The target, a nitroreductase domain-containing protein from Treponema: MNFNDFLSLMKKRQSCRSFDYSKPVSKEDLVSILEAGRLSPSACNSQPYEVFVAQGEKAKIIADAKMGSFNKFIDDCNTFLVIAEDNYSLPAKIGSLIKKVDFKAIDIGILTANLVNAASALNLETCILGVFDEKRIQKLIERKKRIRLVIALGYPKEGYPLREKTRKDFDDNMHFLA

The starting design, a 75-residue minibinder: GVEGMDKKQLYSHLRALNARVLSLLEELAEAVARGASEEEIKEIKRQINETMDQIDATMKVMDMRGHPSFTPMVI

Co-folded model of the target and the binder:
Amino acid sequence: MNFNDFLSLMKKRQSCRSFDYSKPVSKEDLVSILEAGRLSPSACNSQPYEVFVAQGEKAKIIADAKMGSFNKFIDDCNTFLVIAEDNYSLPAKIGSLIKKVDFKAIDIGILTANLVNAASALNLETCILGVFDEKRIQKLIERKKRIRLVIALGYPKEGYPLREKTRKDFDDNMHFLA
Amino acid sequence: GVEGMDKKQLYSHLRALNARVLSLLEELAEAVARGASEEEIKEIKRQINETMDQIDATMKVMDMRGHPSFTPMVI
């Protein structure tokens, strides 16, 4: 894979807000996406998360687990990845030195980026959700762990375009130190 | 309606709606902290949901035209 192919993948990934419920996501594709995510680095190689795949009736429960009317578009999505924070204790000496760093959030962010880019490589689209009814999702997955993110995953409806991306000017937030 | 707006009108409209929902969420948090009545909290939540419906409608039009759009509710 050359750099231009990688850059094209980065440009193809977007936050999809129009899913085609009638187009199923295969288990083969889901396993491929999850395996790509499993190669993510993490602090102390701790992998401080569990990922749950919801399809069918479980997906309908996730789609109904909205906070109010937020993210209504997920009603048309047939597949979700739920990312729960797992328990991990750093050794006490290390923990006291670095306790102000939220490594679990960083590790989950890296995992999520790899999951959504892997989905894009398989011509699937995603939307990362930060607002949802956490208690209903915890009940569904039978965990009391914090739910950090939910990823809607599927094919877009016919005619859903690739949207423009806007970013700050490069020099506003990318700096070379001399 | 939003379908009749051009790109600049859609962007301005969405920015105003996003600002309104953030202000209402702050108002909700303050009302809860001071122990406001169930009626007051319910009214704030109603306005949040109404504003989110307008955001969703606006973003649907923008998405179908390929315009960049955003809301504080997704990453």

The site consisted mostly of target loops. One patch centred on Phe70, flanked by Ser69, Asn71 and Lys72. Another, rich in positive charge, joined Arg17 to the stretch from Tyr160 to Arg167. The binder's second helix spanned both, and its C-terminal loop reached the target strand carrying Cys127 and Ile128.

All structures and effects on binding were computed, not measured. Each round made substitutions in the baseline, the best design up to that point.

## Round 1: D56W/G66E

In the prediction, D56W/G66E made the binder less sticky toward the target. Binder Asp56, in the second helix, had only grazed target Ser69 and Lys72, while Gly66, in the loop, had shared a backbone hydrogen bond with target Glu164. The variant could not be placed reliably, so neither substitution could be singled out, and both were dropped.

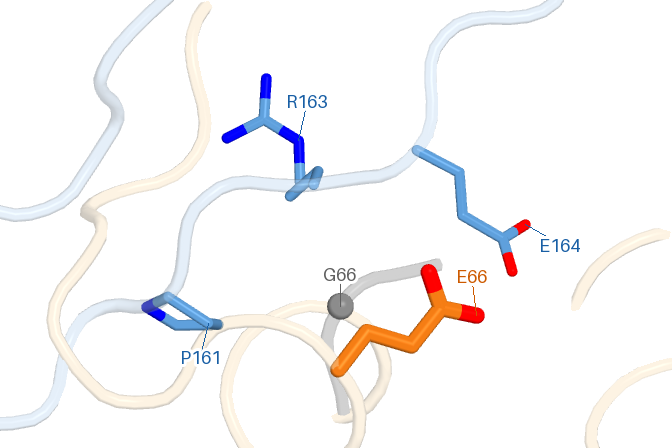
G66E overlaid on the earlier pose, with the old residue gray, the new side chain orange, and target Pro161, Arg163 and Glu164 blue. Throughout, dashed lines are the polar contacts of just the one model drawn; the discussion ignores those that don't recur across predictions.

## Round 2: D63Y/G66N

With D63Y/G66N, predicted binding weakened. Binder Asp63, late in the second helix, had formed salt bridges with target Arg17 and Arg163 and a hydrogen bond with Tyr160. Tyrosine removed that negative charge, and asparagine replaced a flexible glycine. Either could have mattered, but the variant's pose was too uncertain to tell.

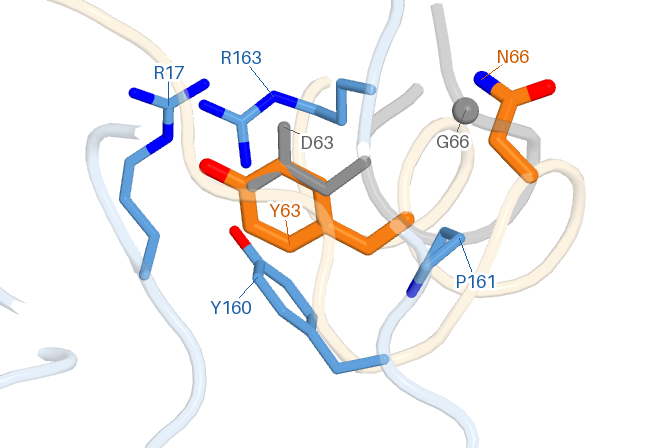
D63Y/G66N overlaid on the earlier pose, beside target Arg17, Tyr160, Pro161 and Arg163.

## Round 3: S69Q

By the model's reckoning, the S69Q variant was a weaker binder than the baseline. The binder's own Ser69, a loop residue, had hydrogen-bonded to target Arg17. Glutamine is also polar, but may have been too long for that spot; no dependable pose emerged to check this. The starting design remained the baseline.

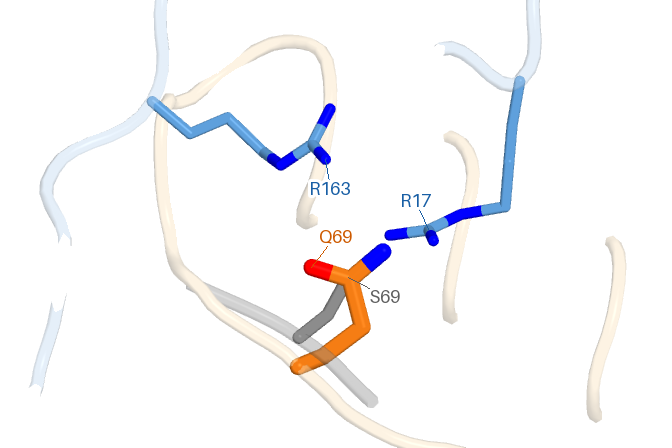
S69Q near target Arg17 and Arg163.

## Round 4: V74Q

For V74Q, the computed call was better. Valine at this binder loop position had rested against target Phe73 and Cys127. Glutamine kept that packing and added hydrogen bonds to target Arg17 and Asn71, while neighbouring binder Met73 gained a backbone hydrogen bond with target Gly130.

The amide probably satisfied polar partners that valine's hydrocarbon side chain could not use. V74Q entered the baseline.

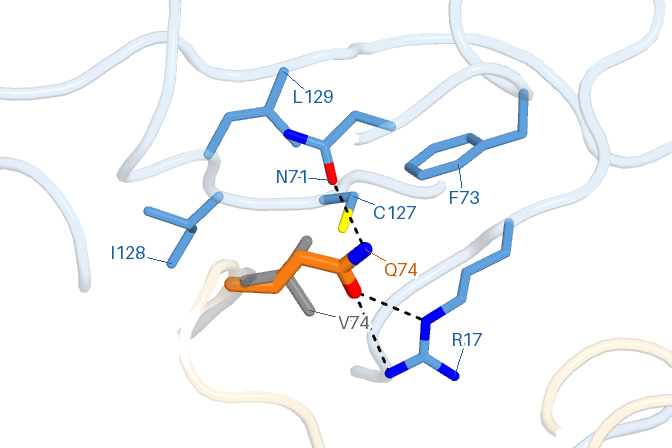
V74Q among target Arg17, Asn71, Phe73 and Cys127.

## Round 5: Y11R/D63K

As modelled, Y11R/D63K left the binder far less sticky. Binder Tyr11, in the first helix, had made no lasting contact, whereas Asp63 had paired with target Arg17 and Arg163. The variant had no reliable pose. Repulsion between lysine and those arginines was a plausible cause, although the paired substitutions prevented a firm assignment.

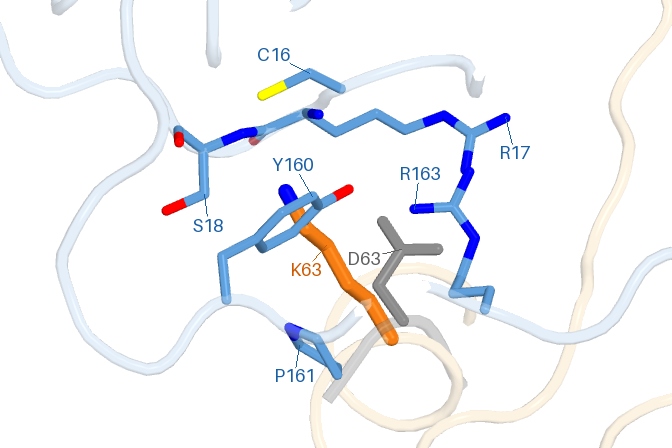
D63K overlaid on the earlier pose, near target Arg17, Tyr160 and Arg163.

## Round 6: D63V

With D63V, predicted binding fell sharply. Valine could supply neither the salt bridges to target Arg17 and Arg163 nor any side-chain hydrogen bond, and the binder was no longer placed with confidence. This single substitution suggested that losing the carboxylate was costly even without introducing a positive charge.

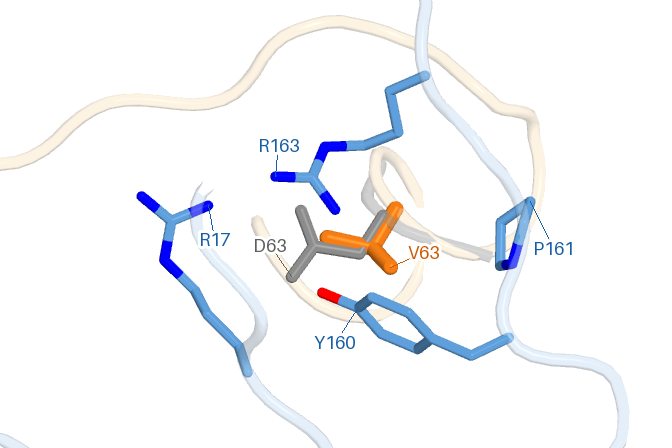
D63V beside target Arg17, Tyr160, Pro161 and Arg163.

## Round 7: H67Y/P68E

The model rated the H67Y/P68E variant a stronger binder than the baseline. At binder loop position 67, tyrosine merely brushed target Arg163, as histidine had. Binder Pro68 had lain against target Glu164 and Thr166; glutamate instead packed against Lys165, hydrogen-bonded to the Thr166 backbone and formed a salt bridge with Arg167. Binder Gly66 lost its backbone bond to target Glu164.

An acid facing this basic loop made chemical sense, but neither substitution was tested alone. Both were carried forward.

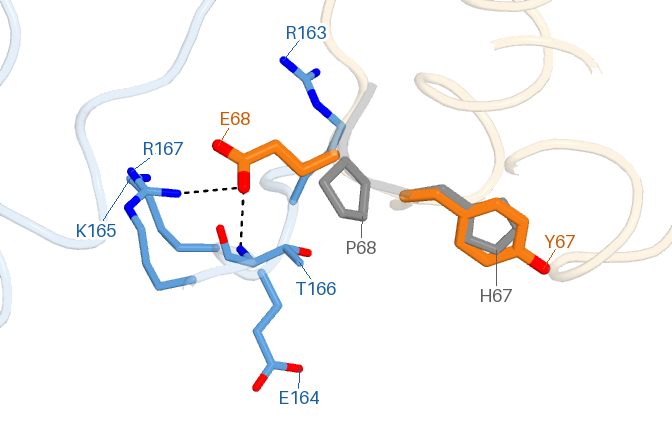
H67Y/P68E along the target loop from Arg163 to Arg167.

## Round 8: D63E

For D63E, the predicted verdict was worse. Glutamate preserved the salt bridge to target Arg17 and the hydrogen bond to Tyr160, but only packed against Arg163, without pairing with its charge. Elsewhere, binder Gly66 regained its bond to target Glu164, and the backbone of binder Asn49 lost its bond to target Ser69.

Charge alone seemed insufficient: the shorter aspartate apparently held its carboxylate where both arginines could use it. Asp63 stayed.

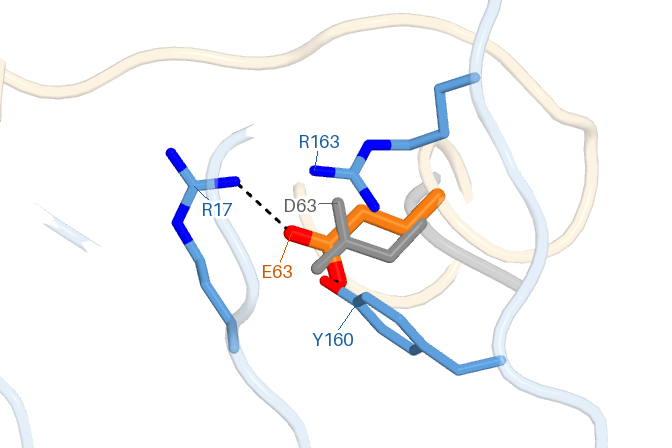
D63E with target Arg17, Tyr160 and Arg163.

## Round 9: D63Y

In the calculation, D63Y rendered the binder much less sticky toward the target. This time tyrosine was tried without a change at binder Gly66, and again no trustworthy pose resulted. A bulky, neutral ring presumably could not stand in for a compact acid beside target Arg17, Tyr160 and Arg163.

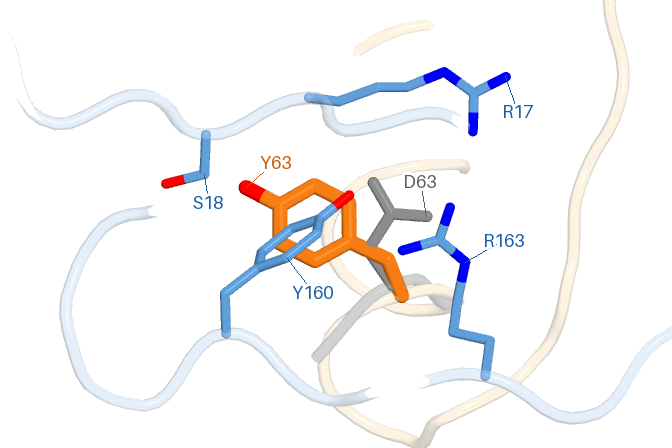
D63Y near target Arg17, Ser18, Tyr160 and Arg163.

## Round 10: M64F/S69D

With M64F/S69D, computed binding weakened greatly. Binder Met64, at the end of the second helix, had touched target Tyr160 and Pro161, but phenylalanine reached only Pro161. Binder position 69 exchanged a backbone hydrogen bond to target Arg17 for a salt bridge. The backbone bonds of binder Gly66 and Asn49 shifted as in round 8.

These modest changes did not readily explain so large a drop, and a new salt bridge was evidently no guarantee of improvement. The pair was discarded.

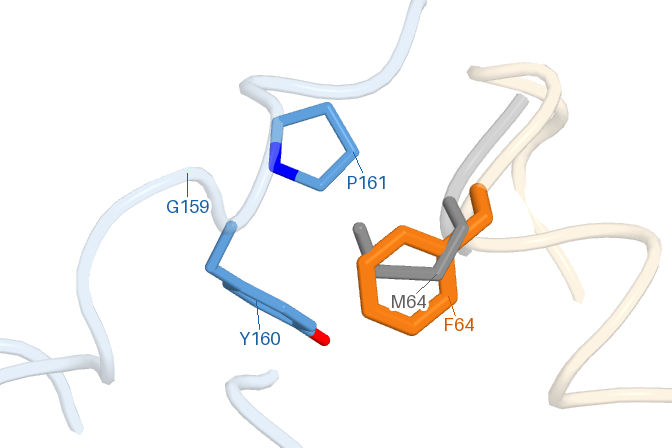
M64F beside target Gly159, Tyr160 and Pro161.

## Round 11: M64H/Y67Q

By the model's estimate, the M64H/Y67Q variant bound far more weakly than the baseline. Histidine gave up methionine's packing against target Tyr160 and Pro161, and glutamine only skimmed target Arg163 and Glu164. Binder Gly66 recovered its backbone bond, but Asn49 lost its hydrogen bonds and packing with target Ser69.

Losses at both patches hinted that the helix sat differently, although the responsible substitution could not be identified. Neither was kept.

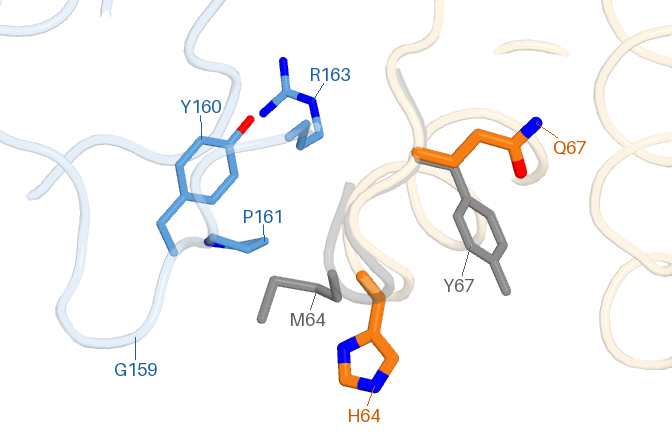
M64H/Y67Q with target Gly159, Tyr160, Pro161 and Arg163.

## Round 12: M52A

M52A drew a computed call of better. Binder Met52, in the second helix, had leaned on target Phe70. Alanine retained that contact and also met target Ser69, although the backbone of binder Asn49 lost its hydrogen bond to that serine.

A small, helix-favouring residue may have let the helix settle more comfortably against the target loop. M52A joined the baseline.

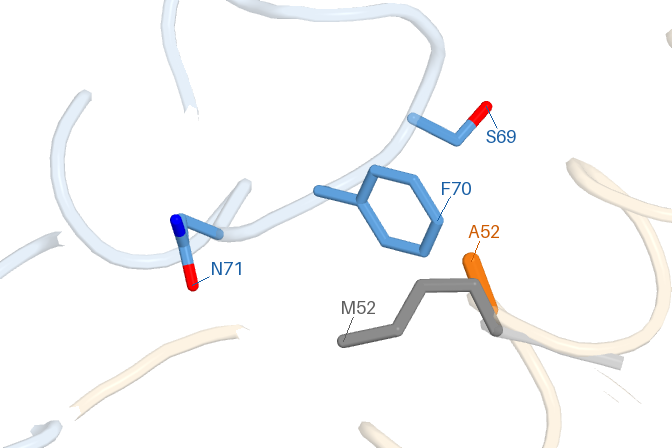
M52A facing target Ser69, Phe70 and Asn71.

## Round 13: D56V

In the prediction, D56V made the binder far less sticky. Binder Asp56 had sat at the fringe of target Ser69, Asn71 and Lys72, whereas valine packed against Phe70. Binder Ile48 then lost target Phe70, and binder Asn49 lost its packing on target Ser69 and its bond to that residue's backbone. New hydrogen bonds, from binder Tyr11 to target Thr166 and binder Asp53 to target Ser69, did not compensate.

Valine, hydrophobic and β-branched, may have disturbed how the helix met this loop. It was not retained.

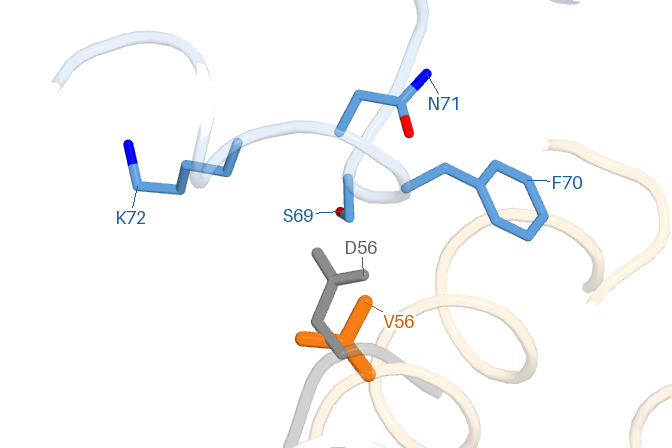
D56V beside target Ser69, Phe70, Asn71 and Lys72.

## Round 14: D56S

With D56S, predicted binding held about steady. Serine made no persistent contact where aspartate had made only marginal ones. Taken with the valine result, this suggested that binder position 56 needed no charge but suited a small polar residue. The baseline kept Asp56.

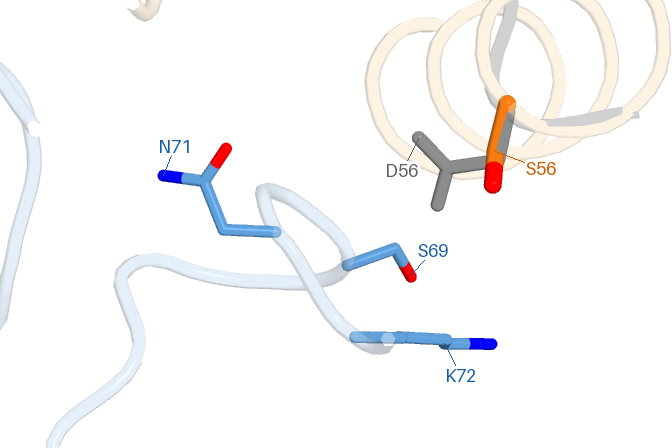
D56S near target Ser69, Asn71 and Lys72.

## Round 15: Q74F

The model judged the Q74F variant a much weaker binder than the baseline. Binder Gln74 had hydrogen-bonded to target Arg17 and Asn71 and packed against Phe73 and Cys127. Phenylalanine held none of these contacts, and binder Glu68 also lost a hydrogen bond to target Thr166.

Since valine had at least managed the packing, the ring was probably too bulky as well as unable to make those hydrogen bonds. Gln74 stayed.

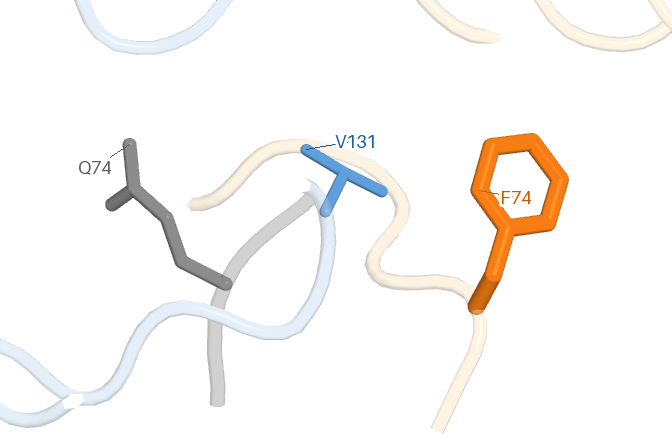
Q74F with target Val131, the old binder overlaid on the new pose.

## Round 16: M73I

For M73I, the computed call was no real difference. Both residues at this binder loop position nestled against target Phe70 and Val131 and kept the backbone hydrogen bond with Gly130. Either hydrophobic side chain apparently sufficed, and a main-chain bond can survive such a swap. Met73 remained in the baseline.

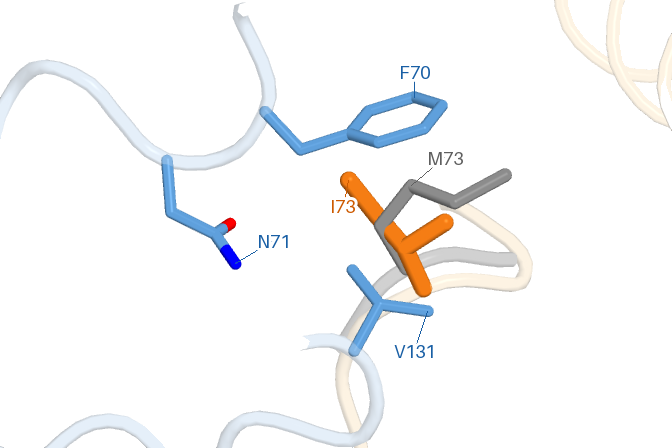
M73I among target Phe70, Asn71 and Val131.

## Round 17: A52F/E68Y

As modelled, A52F/E68Y rendered the binder much less sticky. Phenylalanine touched target Phe70 but not Ser69. Binder Val21 and Ile48 lost their contacts with target Phe70, and binder Asn49 its packing on target Ser69. Tyrosine lay against target Lys165 and Thr166, without glutamate's hydrogen bonds or its salt bridge to Arg167.

Crowding at one patch and lost charge pairing at the other were both plausible causes. Neither substitution was adopted.

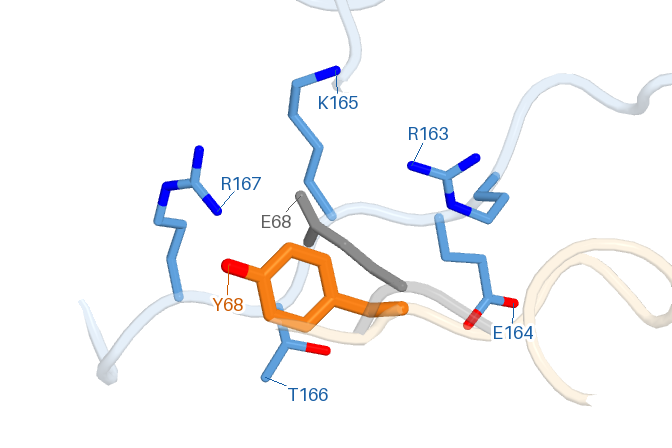
E68Y along the target loop from Arg163 to Arg167.

## Round 18: N49Q

With N49Q, predicted binding declined. Binder Asn49, in the second helix, had packed against target Ser69 and hydrogen-bonded to both its backbone and its side chain. Glutamine kept only the side-chain bond, and binder Ala52 lost touch with the same serine. The extra methylene probably spoiled a close fit, and Asn49 stayed.

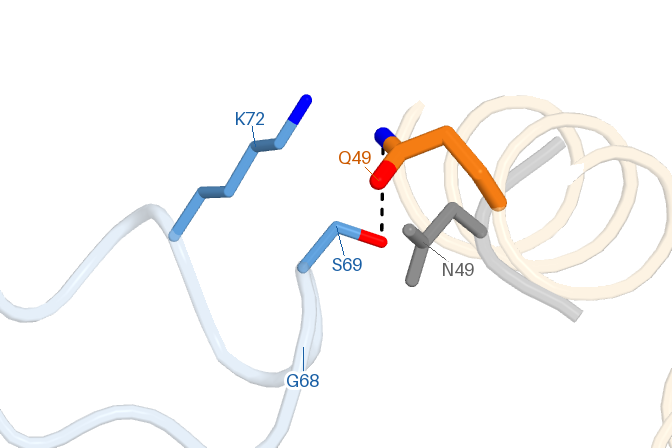
N49Q near target Gly68, Ser69 and Lys72.

## What the predictions favoured

The best design overall carried M52A/H67Y/P68E/V74Q: GVEGMDKKQLYSHLRALNARVLSLLEELAEAVARGASEEEIKEIKRQINETADQIDATMKVMDMRGYESFTPMQI

It ranked far above the start in predicted binding, and its interface was modelled with confidence.

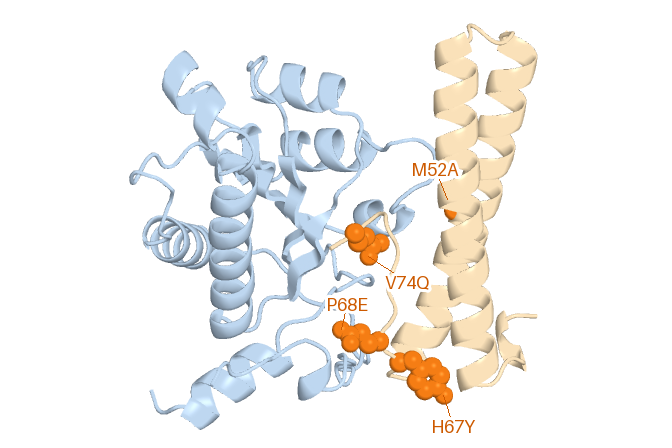
The whole final complex, with the target pale blue, the binder pale orange and the side chains of M52A/H67Y/P68E/V74Q as orange spheres.

At the target's basic patch, the predictions favoured well-placed acids. Binder Asp63 paired with target Arg17 and Arg163, and every variant replacing it fared worse, even with glutamate. Binder Glu68 reached target Arg167, though it was only assessed alongside other substitutions. Binder Met59 and Met64 supplied packing against target Arg17 and Pro161, and variants that replaced Met64 or the binder's small Ser69 all ranked lower.

Around target Ser69 and Phe70, the predictions favoured a close fit: short, polar Asn49 and small Ala52 on the binder, with hydrophobic Val21 and Ile48 against the ring and Asp53 paired with target Lys72. Binder position 56 accepted aspartate or serine.

In the binder's tail, they favoured methionine or isoleucine at 73 and glutamine at 74, with positions 73 and 75 bonding backbone to backbone with target Gly130 and Ile128. The changes to avoid, by these predictions, were removing the charge at binder position 63, lengthening the short polar side chains at 49, 63 or 69, and placing valine at 56 or phenylalanine at 74.